# Binding a PepSY domain-containing protein: charge and shape at a mixed surface

This site on a PepSY domain-containing protein from Candidatus Lokiarchaeota poses a mixed chemical problem. Glutamates lie among exposed hydrophobic side chains, with basic residues close by, so a binder must pair charges and cover nonpolar surface at once. All structures and outcomes here were computed, and none was measured.

Target sequence: MNESLNSLFSRWNELNAQIAQDLGSFDFESIKKIRKEQKQIENSIYDEVLLKAPQDIKQILPEECGEMEMGYEMSKNKFYFVMEAPDQDEEGPMILDAITIDSSGNVELIKDFEPPE

Starting 94-residue minibinder: SVRRLKRRIRRLLLNADGIDHVARELVRIAREHPGLDEVVTAAGQEIRVRSPPDDAPRLAVRRENDALTEAPFPDRDGEPEAIIRPAPESERPR

The predicted pose of the binder on its target:
């Protein structure tokens, strides 16, 4: 787990762009292949989160990132994993939290997170 | 919520066996949410899922991009529709 986080973020993002291209041509076989590598990268980033998170954050983290929504925020050079806050209003905006990790390995919990899109 | 819809659609796109699989699941999503008319961006695609509120029971899934000739999505009387097209360039991954 000593691969540079910058390398992992960059490769994750590159694979994300390739998936978007393959979806445009409905090449789901290629998408499945790309997702295998991308999942390995996601797991590697999450392992660093678990290793480096402060204790109070570590206590609330699942053991695996699994199906969490996640992504790379290029402008901040941070990777994020979305956690759902308790659903308080189905008709209002869903409140989300996120665990972020920057390229130096700093892990933070962000309350009321708005994922980029 | 739109957030859960977006996550569900992204998961579908990344795990589908083909475009027919995507079409069937988008129809299923539309049927679960009467009156839905949402546009989400997922995996570089703009997906519109629309379920008529009532008295318009049509459900159709079709592509709406350069590939209008690619999907044999059946148009069926009285079914909600879902439309998939490339996201605007400003919203695509680079």
């Amino acid at each position: 787990m000593n691969e540079s986080l910058n390398s992992l973020f960059s490769r994750w993002n590159e694979l994300n762009a390739q998936i978007a291209q393959d979806l445009g041509s409905f090449d789901f076989e290629s998408i499945k292949k790309i997702r295998k590598e991308q999942k390995q990268i996601e797991n590697s980033i999450y392992d660093e989160v678990l290793l480096k998170a402060p204790q109070d954050i570590k206590q609330i983290l699942p053991e695996e990132c699994g199906e969490m929504e996640m992504g790379y925020e290029m402008s901040k050079n941070k990777f994020y994993f979305v956690m759902e806050a308790p659903d308080q209003d189905e008709e209002g905006p869903m409140i989300l939290d996120a665990i972020t990790i920057d390229s130096s390995g700093n892990v933070e919990l962000i309350k009321d997170f708005e994922p980029p899109e | 919520s739109v957030r859960r819809l977006k996550r569900r659609i992204r998961r579908l796109l990344l795990n589908a066996d083909g475009i027919d699989h995507v079409a069937r699941e988008l129809v299923r999503i539309a049927r679960e949410h009467p009156g839905l008319d949402e546009v989400v961006t997922a995996a570089g695609q703009e997906i519109r899922v629309r379920s008529p509120p009532d008295d318009a029971p049509r459900l159709a899934v079709r592509r709406e991009n350069d590939a209008l000739t690619e999907a044999p999505f059946p148009d069926r009387d009285g079914e909600p529709e879902a439309i998939i097209r490339p996201a605007p360039e400003s919203e695509r991954p680079r």

At the start, the binder's arginine-rich first helix formed salt bridges with target Glu67, Glu69, Glu84 and Glu117, while its second helix and strands met target Leu23, Phe26 and Phe28. Each step was compared with the parent sequence, the best design up to that point.

## Step 1: L13Y+E70R

L13Y+E70R was computed to be unfavorable. Binder Leu13, in the first helix, had rested against target Leu23, while Glu70, in the fourth strand, had no lasting contact. The variant could not be placed confidently. Tyrosine may have been too bulky, but the distant charge reversal could also have contributed.

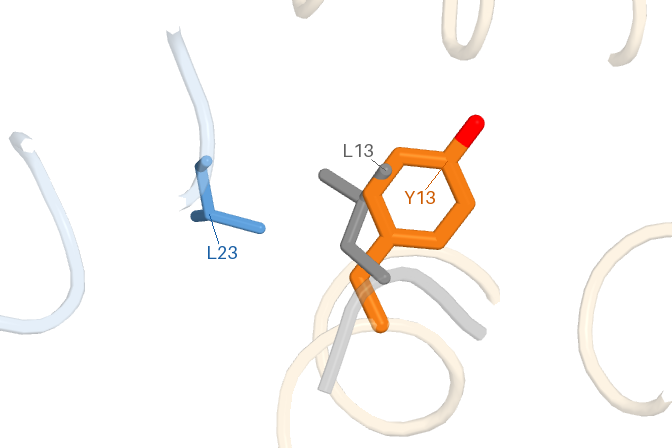
L13Y is shown beside target Leu23, with the old side chain gray, the new one orange and target residues blue. Here and below, any dashes link polar atoms that lie close in one sampled model; the text goes by what most predictions agree on, which may be fewer bonds.

## Step 2: R7E+D17Y

R7E+D17Y was computed to be strongly unfavorable. Binder Arg7 in the first helix had paired with target Glu84, and Asp17 in the following loop with target Lys32. No reliable binding mode remained. Both substitutions removed a complementary charge, and Glu7 probably added repulsion, though their effects were not separated.

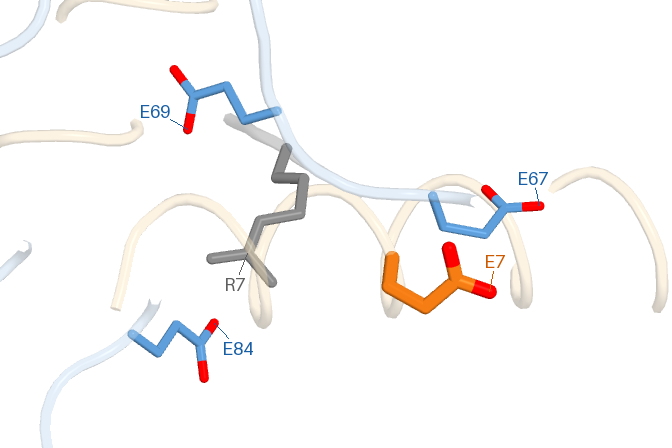
R7E is overlaid on the earlier pose, near target Glu67, Glu69 and Glu84.

## Step 3: R10P

On its own, R10P was computed to be highly unfavorable. Binder Arg10 had hydrogen-bonded to target Asn16, despite lying near the like charge of target Arg35. The variant's placement was uncertain. Proline lacks a backbone amide hydrogen and probably disrupted the first helix.

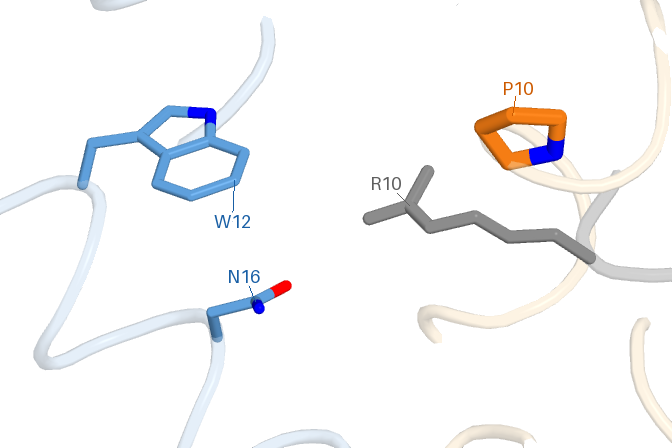
R10P is overlaid on the earlier pose, near target Trp12 and Asn16.

## Step 4: K6R

The conservative substitution K6R was computed to be favorable. In the first helix, Lys6 had paired with target Glu117, whereas Arg6 paired with Glu69. Binder Arg3 left target Pro115 to lie against Met94 and hydrogen-bond to its backbone, and binder Arg7 reached target Leu96. Arginine's broader charged group may have helped reseat the helix. K6R entered the parent sequence.

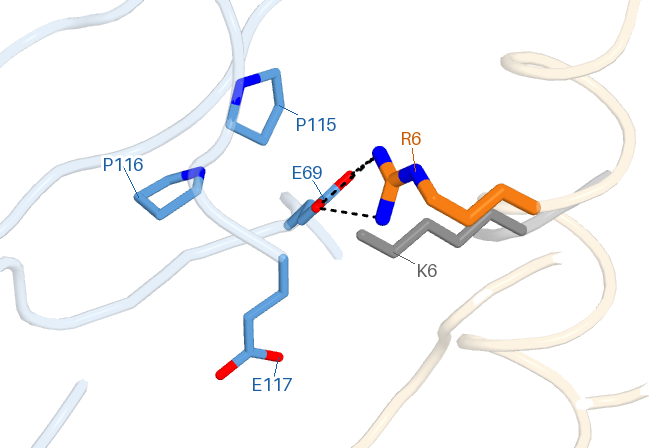
K6R is shown with target Glu69, Pro115, Pro116 and Glu117.

## Step 5: R6M+R94E

Together, R6M+R94E were computed to be strongly unfavorable. Binder Arg6 had bridged to target Glu69, and the terminal Arg94 had only grazed target Asn13 and Met74. The prediction found no dependable arrangement for the variant. Losing positive charge against an acidic target was a plausible cause, but neither substitution was isolated.

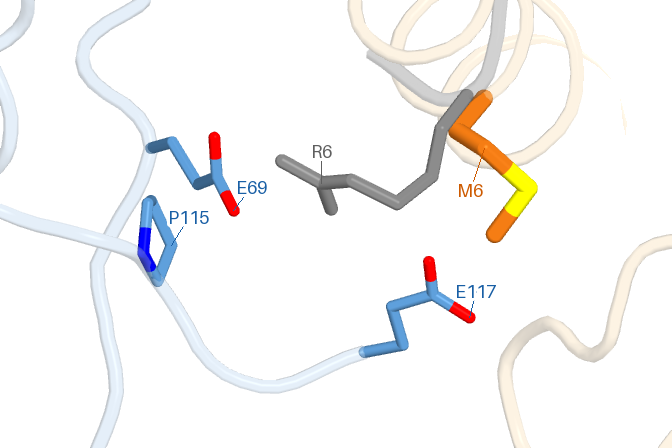
R6M is shown with target Glu69, Pro115 and Glu117.

## Step 6: D55G

D55G was computed to be strongly favorable. Neither residue at this binder loop position held a contact with the target. Elsewhere, binder Arg7 paired with target Glu84, Arg10 replaced Arg6 as the partner of target Glu69, and binder Leu13 settled against target Phe28. Arg7 left target Leu96, and Arg10 lost a hydrogen bond to the target Met70 backbone.

Greater loop freedom or reduced negative charge may have helped indirectly, but local contacts did not explain the gain. D55G was carried forward.

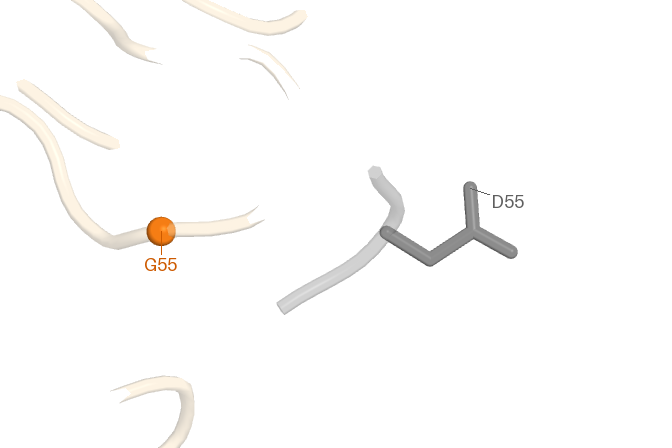
D55G is shown with the old binder overlaid on the new pose and no target residue close enough to draw.

## Step 7: A43V+P72W

The pair A43V+P72W was computed to be very unfavorable. Binder loop residue Ala43 had touched target Ile19 and Ala20, whereas valine touched Ile19 and Leu23. In the fourth strand, Trp72 failed to keep proline's contact with target Phe26. The binder shifted, and its Arg7 and Arg10 lost their bridges to target Glu69, suggesting that added bulk at one or both positions displaced it.

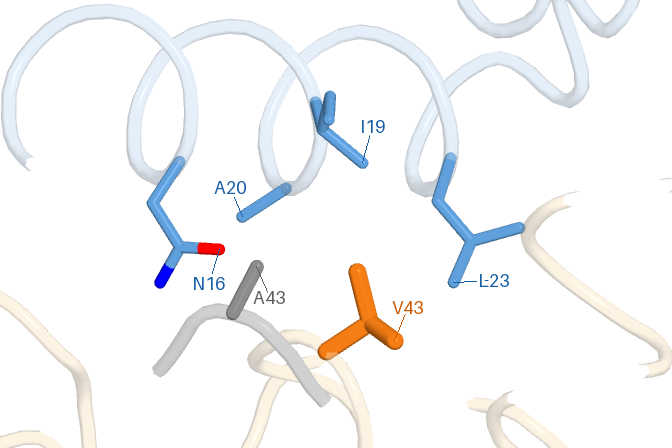
A43V is shown with target Asn16, Ile19, Ala20 and Leu23.

## Step 8: L59V

Although a small change, L59V was computed to be strongly unfavorable. From the third strand, binder Leu59 had reached target Phe26 and Phe28, but the shorter valine held neither. The pose moved, separating binder Leu13 from target Phe28 and breaking the Arg7–Glu84 and Arg10–Glu69 bridges. Leucine's reach apparently helped position the whole binder.

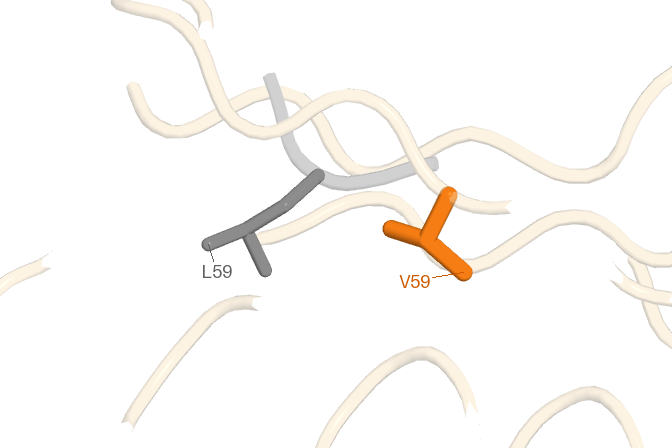
L59V is shown with the old binder overlaid on the new pose and no target residue close enough to draw.

## Step 9: R10W+A43Q

R10W+A43Q was computed to be highly unfavorable. Binder position 10 exchanged a salt bridge with target Glu69 for packing on Leu23, and Gln43 met target Asn16 instead of Ile19 and Ala20. Binder Arg3 turned to target Glu69, abandoning Met94 and Glu114. The new contacts seemed poor compensation, though either substitution could have been responsible.

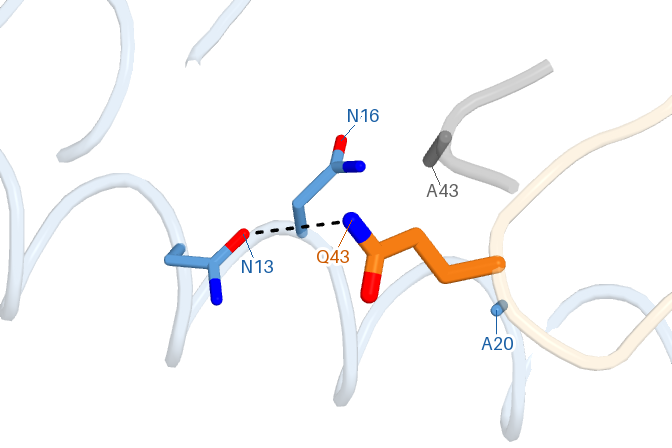
A43Q is shown near target Asn13, Asn16 and Ala20, with the old binder overlaid on the new pose.

## Step 10: I19R+P72L

The combination I19R+P72L was computed to be favorable. Binder Ile19, in the second helix, had packed against target Phe28, whereas arginine only brushed Phe28 and Glu29. Leu72 gave up proline's contact with target Phe26.

Any benefit seemed to lie elsewhere: binder Arg7 regained target Leu96, Arg11 lay against target Glu67, and Asn15 hydrogen-bonded to target Arg35, although the Arg10–Glu69 bridge was lost. Neither substitution could be credited alone, and both joined the parent sequence.

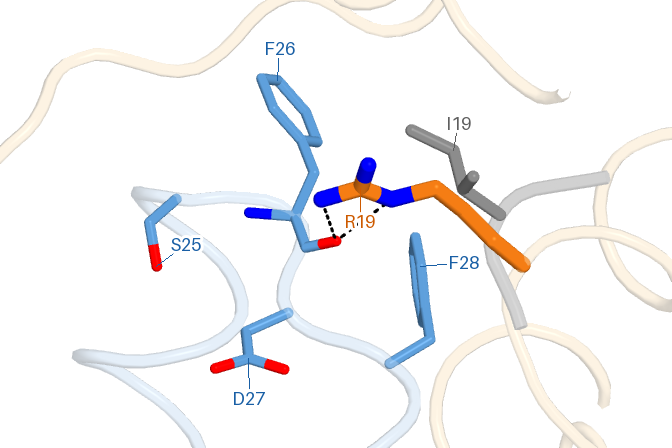
I19R is shown with target Ser25, Phe26, Asp27 and Phe28.

## Step 11: R4M

R4M was computed to be roughly neutral. In the first helix, methionine kept Arg4's packing against target Met94 but lost its salt bridge with Glu84. Nonpolar contact may therefore have been sufficient here. The parent sequence retained arginine.

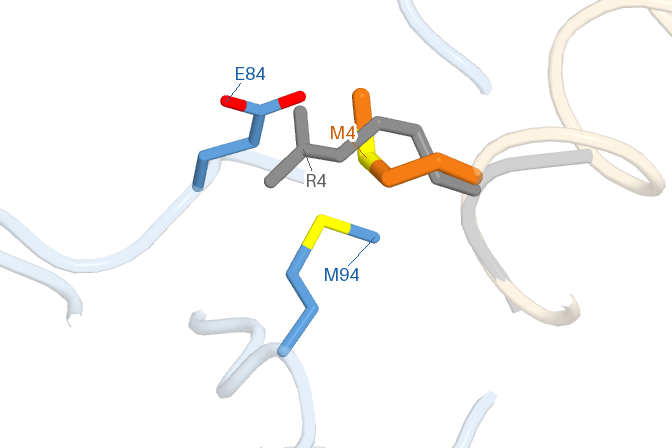
R4M is shown with target Glu84 and Met94.

## Step 12: N15F+A43G

N15F+A43G was computed to be unfavorable. Binder Asn15, at the end of the first helix, had hydrogen-bonded to target Arg35 and touched Glu67, whereas phenylalanine merely lay against Arg35 and Glu69. Gly43 lost target Ile19 and hardly reached Ala20. Either the missing hydrogen bond or the missing methyl group could have mattered.

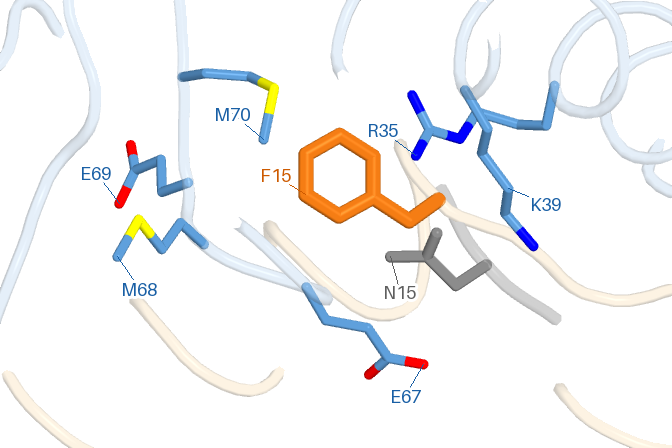
N15F is shown with target Arg35, Lys39, Glu67 and Glu69.

## Step 13: N15Y

The single substitution N15Y was computed to be strongly unfavorable. Tyrosine rested on target Arg35 without reproducing asparagine's hydrogen bond or its Glu67 contact. The binder's Leu14 backbone also lost its bond to Arg35, and binder Arg3 left target Leu96. Together with the phenylalanine variant, this suggested that a compact polar group suited these charged surroundings better than a ring.

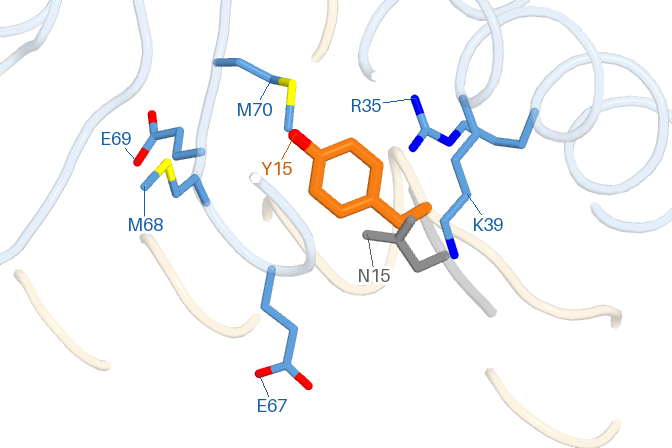
N15Y is shown with target Arg35, Lys39, Glu67 and Glu69.

## Step 14: A16Y

A16Y was computed to be very unfavorable. Binder Ala16, in the loop after the first helix, had just skimmed target Lys32. Tyrosine reached target Phe28, but binder Leu59 lost that ring, and Arg3 lost its bond to the target Met94 backbone. The new side chain may have displaced a more useful contact.

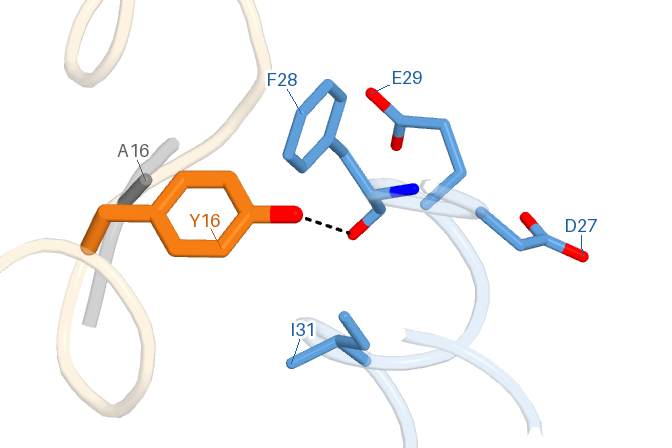
A16Y is shown with target Asp27, Phe28, Glu29 and Ile31.

## Step 15: A71Y

In the fourth strand, A71Y was computed to be unfavorable. Alanine had touched target Phe26, and tyrosine covered both Phe26 and Phe28. However, binder Arg63 left target Gly24 and binder Ile84 left Phe26, suggesting that the ring held neighboring strands away from the target.

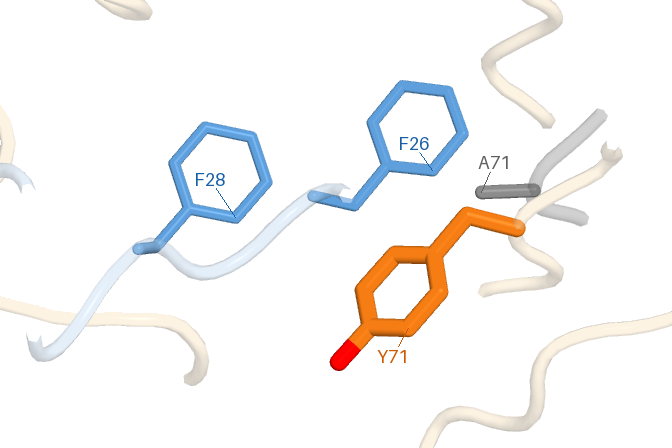
A71Y is shown with target Phe26 and Phe28.

## Step 16: I47W

I47W was computed to be highly unfavorable. In the second strand, tryptophan kept isoleucine's contact with target Leu23 and added Phe26. Binder Asn15 and Asp17 gained contacts with target Lys39 and Lys32, but Gln45 lost target Leu23, Arg7 lost Leu96 and Asn15 lost Glu67. The indole probably demanded more room than was available.

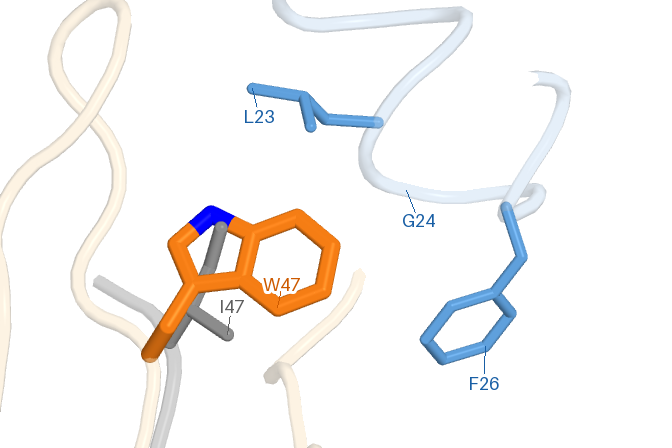
I47W is shown with target Leu23, Gly24 and Phe26.

## Step 17: R3W

R3W was computed to be strongly unfavorable. Binder Arg3 had combined packing on target Met94 and Leu96 with a Met94 backbone hydrogen bond and a Glu114 salt bridge. Tryptophan kept the packing and added Glu69 and Val82, but lost both polar links. The binder shifted, stripping Arg7 of its Glu69 bridge and hydrophobic contacts and bringing Arg10 near positively charged target Arg35. Extra packing apparently could not replace arginine's dual role.

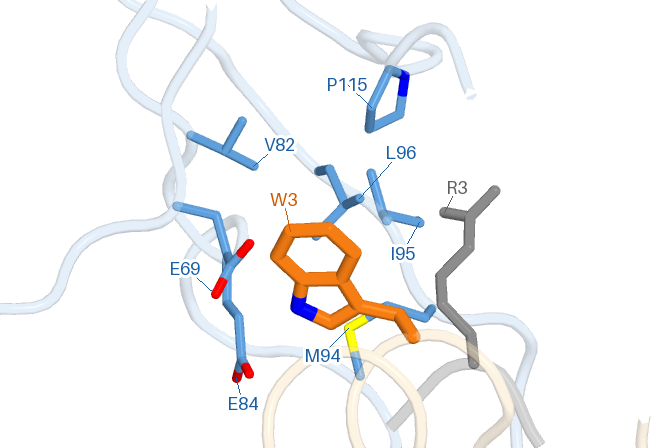
R3W is shown with target Glu69, Val82, Met94 and Leu96.

## What the target wants from a binder

The best design carried K6R+D55G+I19R+P72L. It was computed to be far more favorable than the start, with a confidently predicted interface.

Final sequence: SVRRLRRRIRRLLLNADGRDHVARELVRIAREHPGLDEVVTAAGQEIRVRSPPDGAPRLAVRRENDALTEALFPDRDGEPEAIIRPAPESERPR

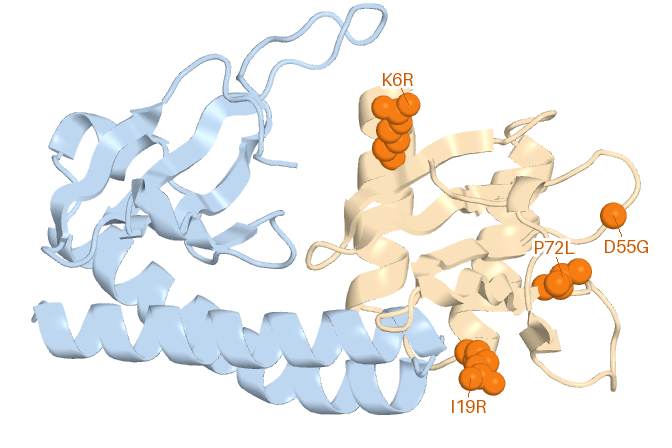
The final complex is shown with the target pale blue, the binder pale orange and side chains that differ from the start as orange spheres.

The predictions favored a basic first helix whose side chains also packed. Binder Arg3 and Arg7 paired with target Glu114 and Glu69 while covering Met94 and Leu96, and position 4 tolerated methionine. Farther along, compact polar residues fitted: binder Asn15 against target Arg35, and Asp17 against target Lys32.

On the hydrophobic patch, the favored design placed aliphatic side chains against target rings and leucine. Binder Leu59 needed its length to span Phe26 and Phe28, supported by Leu13, Val22, Val61, Ala71 and Ile84, while Ile47 and Gln45 covered target Leu23. Binder Ala43 sat against target Ile19 and Ala20, although it was never varied alone. Away from the interface, glycine was preferred to aspartate at binder position 55.

The predictions argued against proline within the first helix, shortening Leu59, and large aromatics at binder positions 3, 15, 16, 47 and 71. Paired substitutions also cautioned against introducing acidic residues. A new contact was a poor guide unless the surrounding ones survived.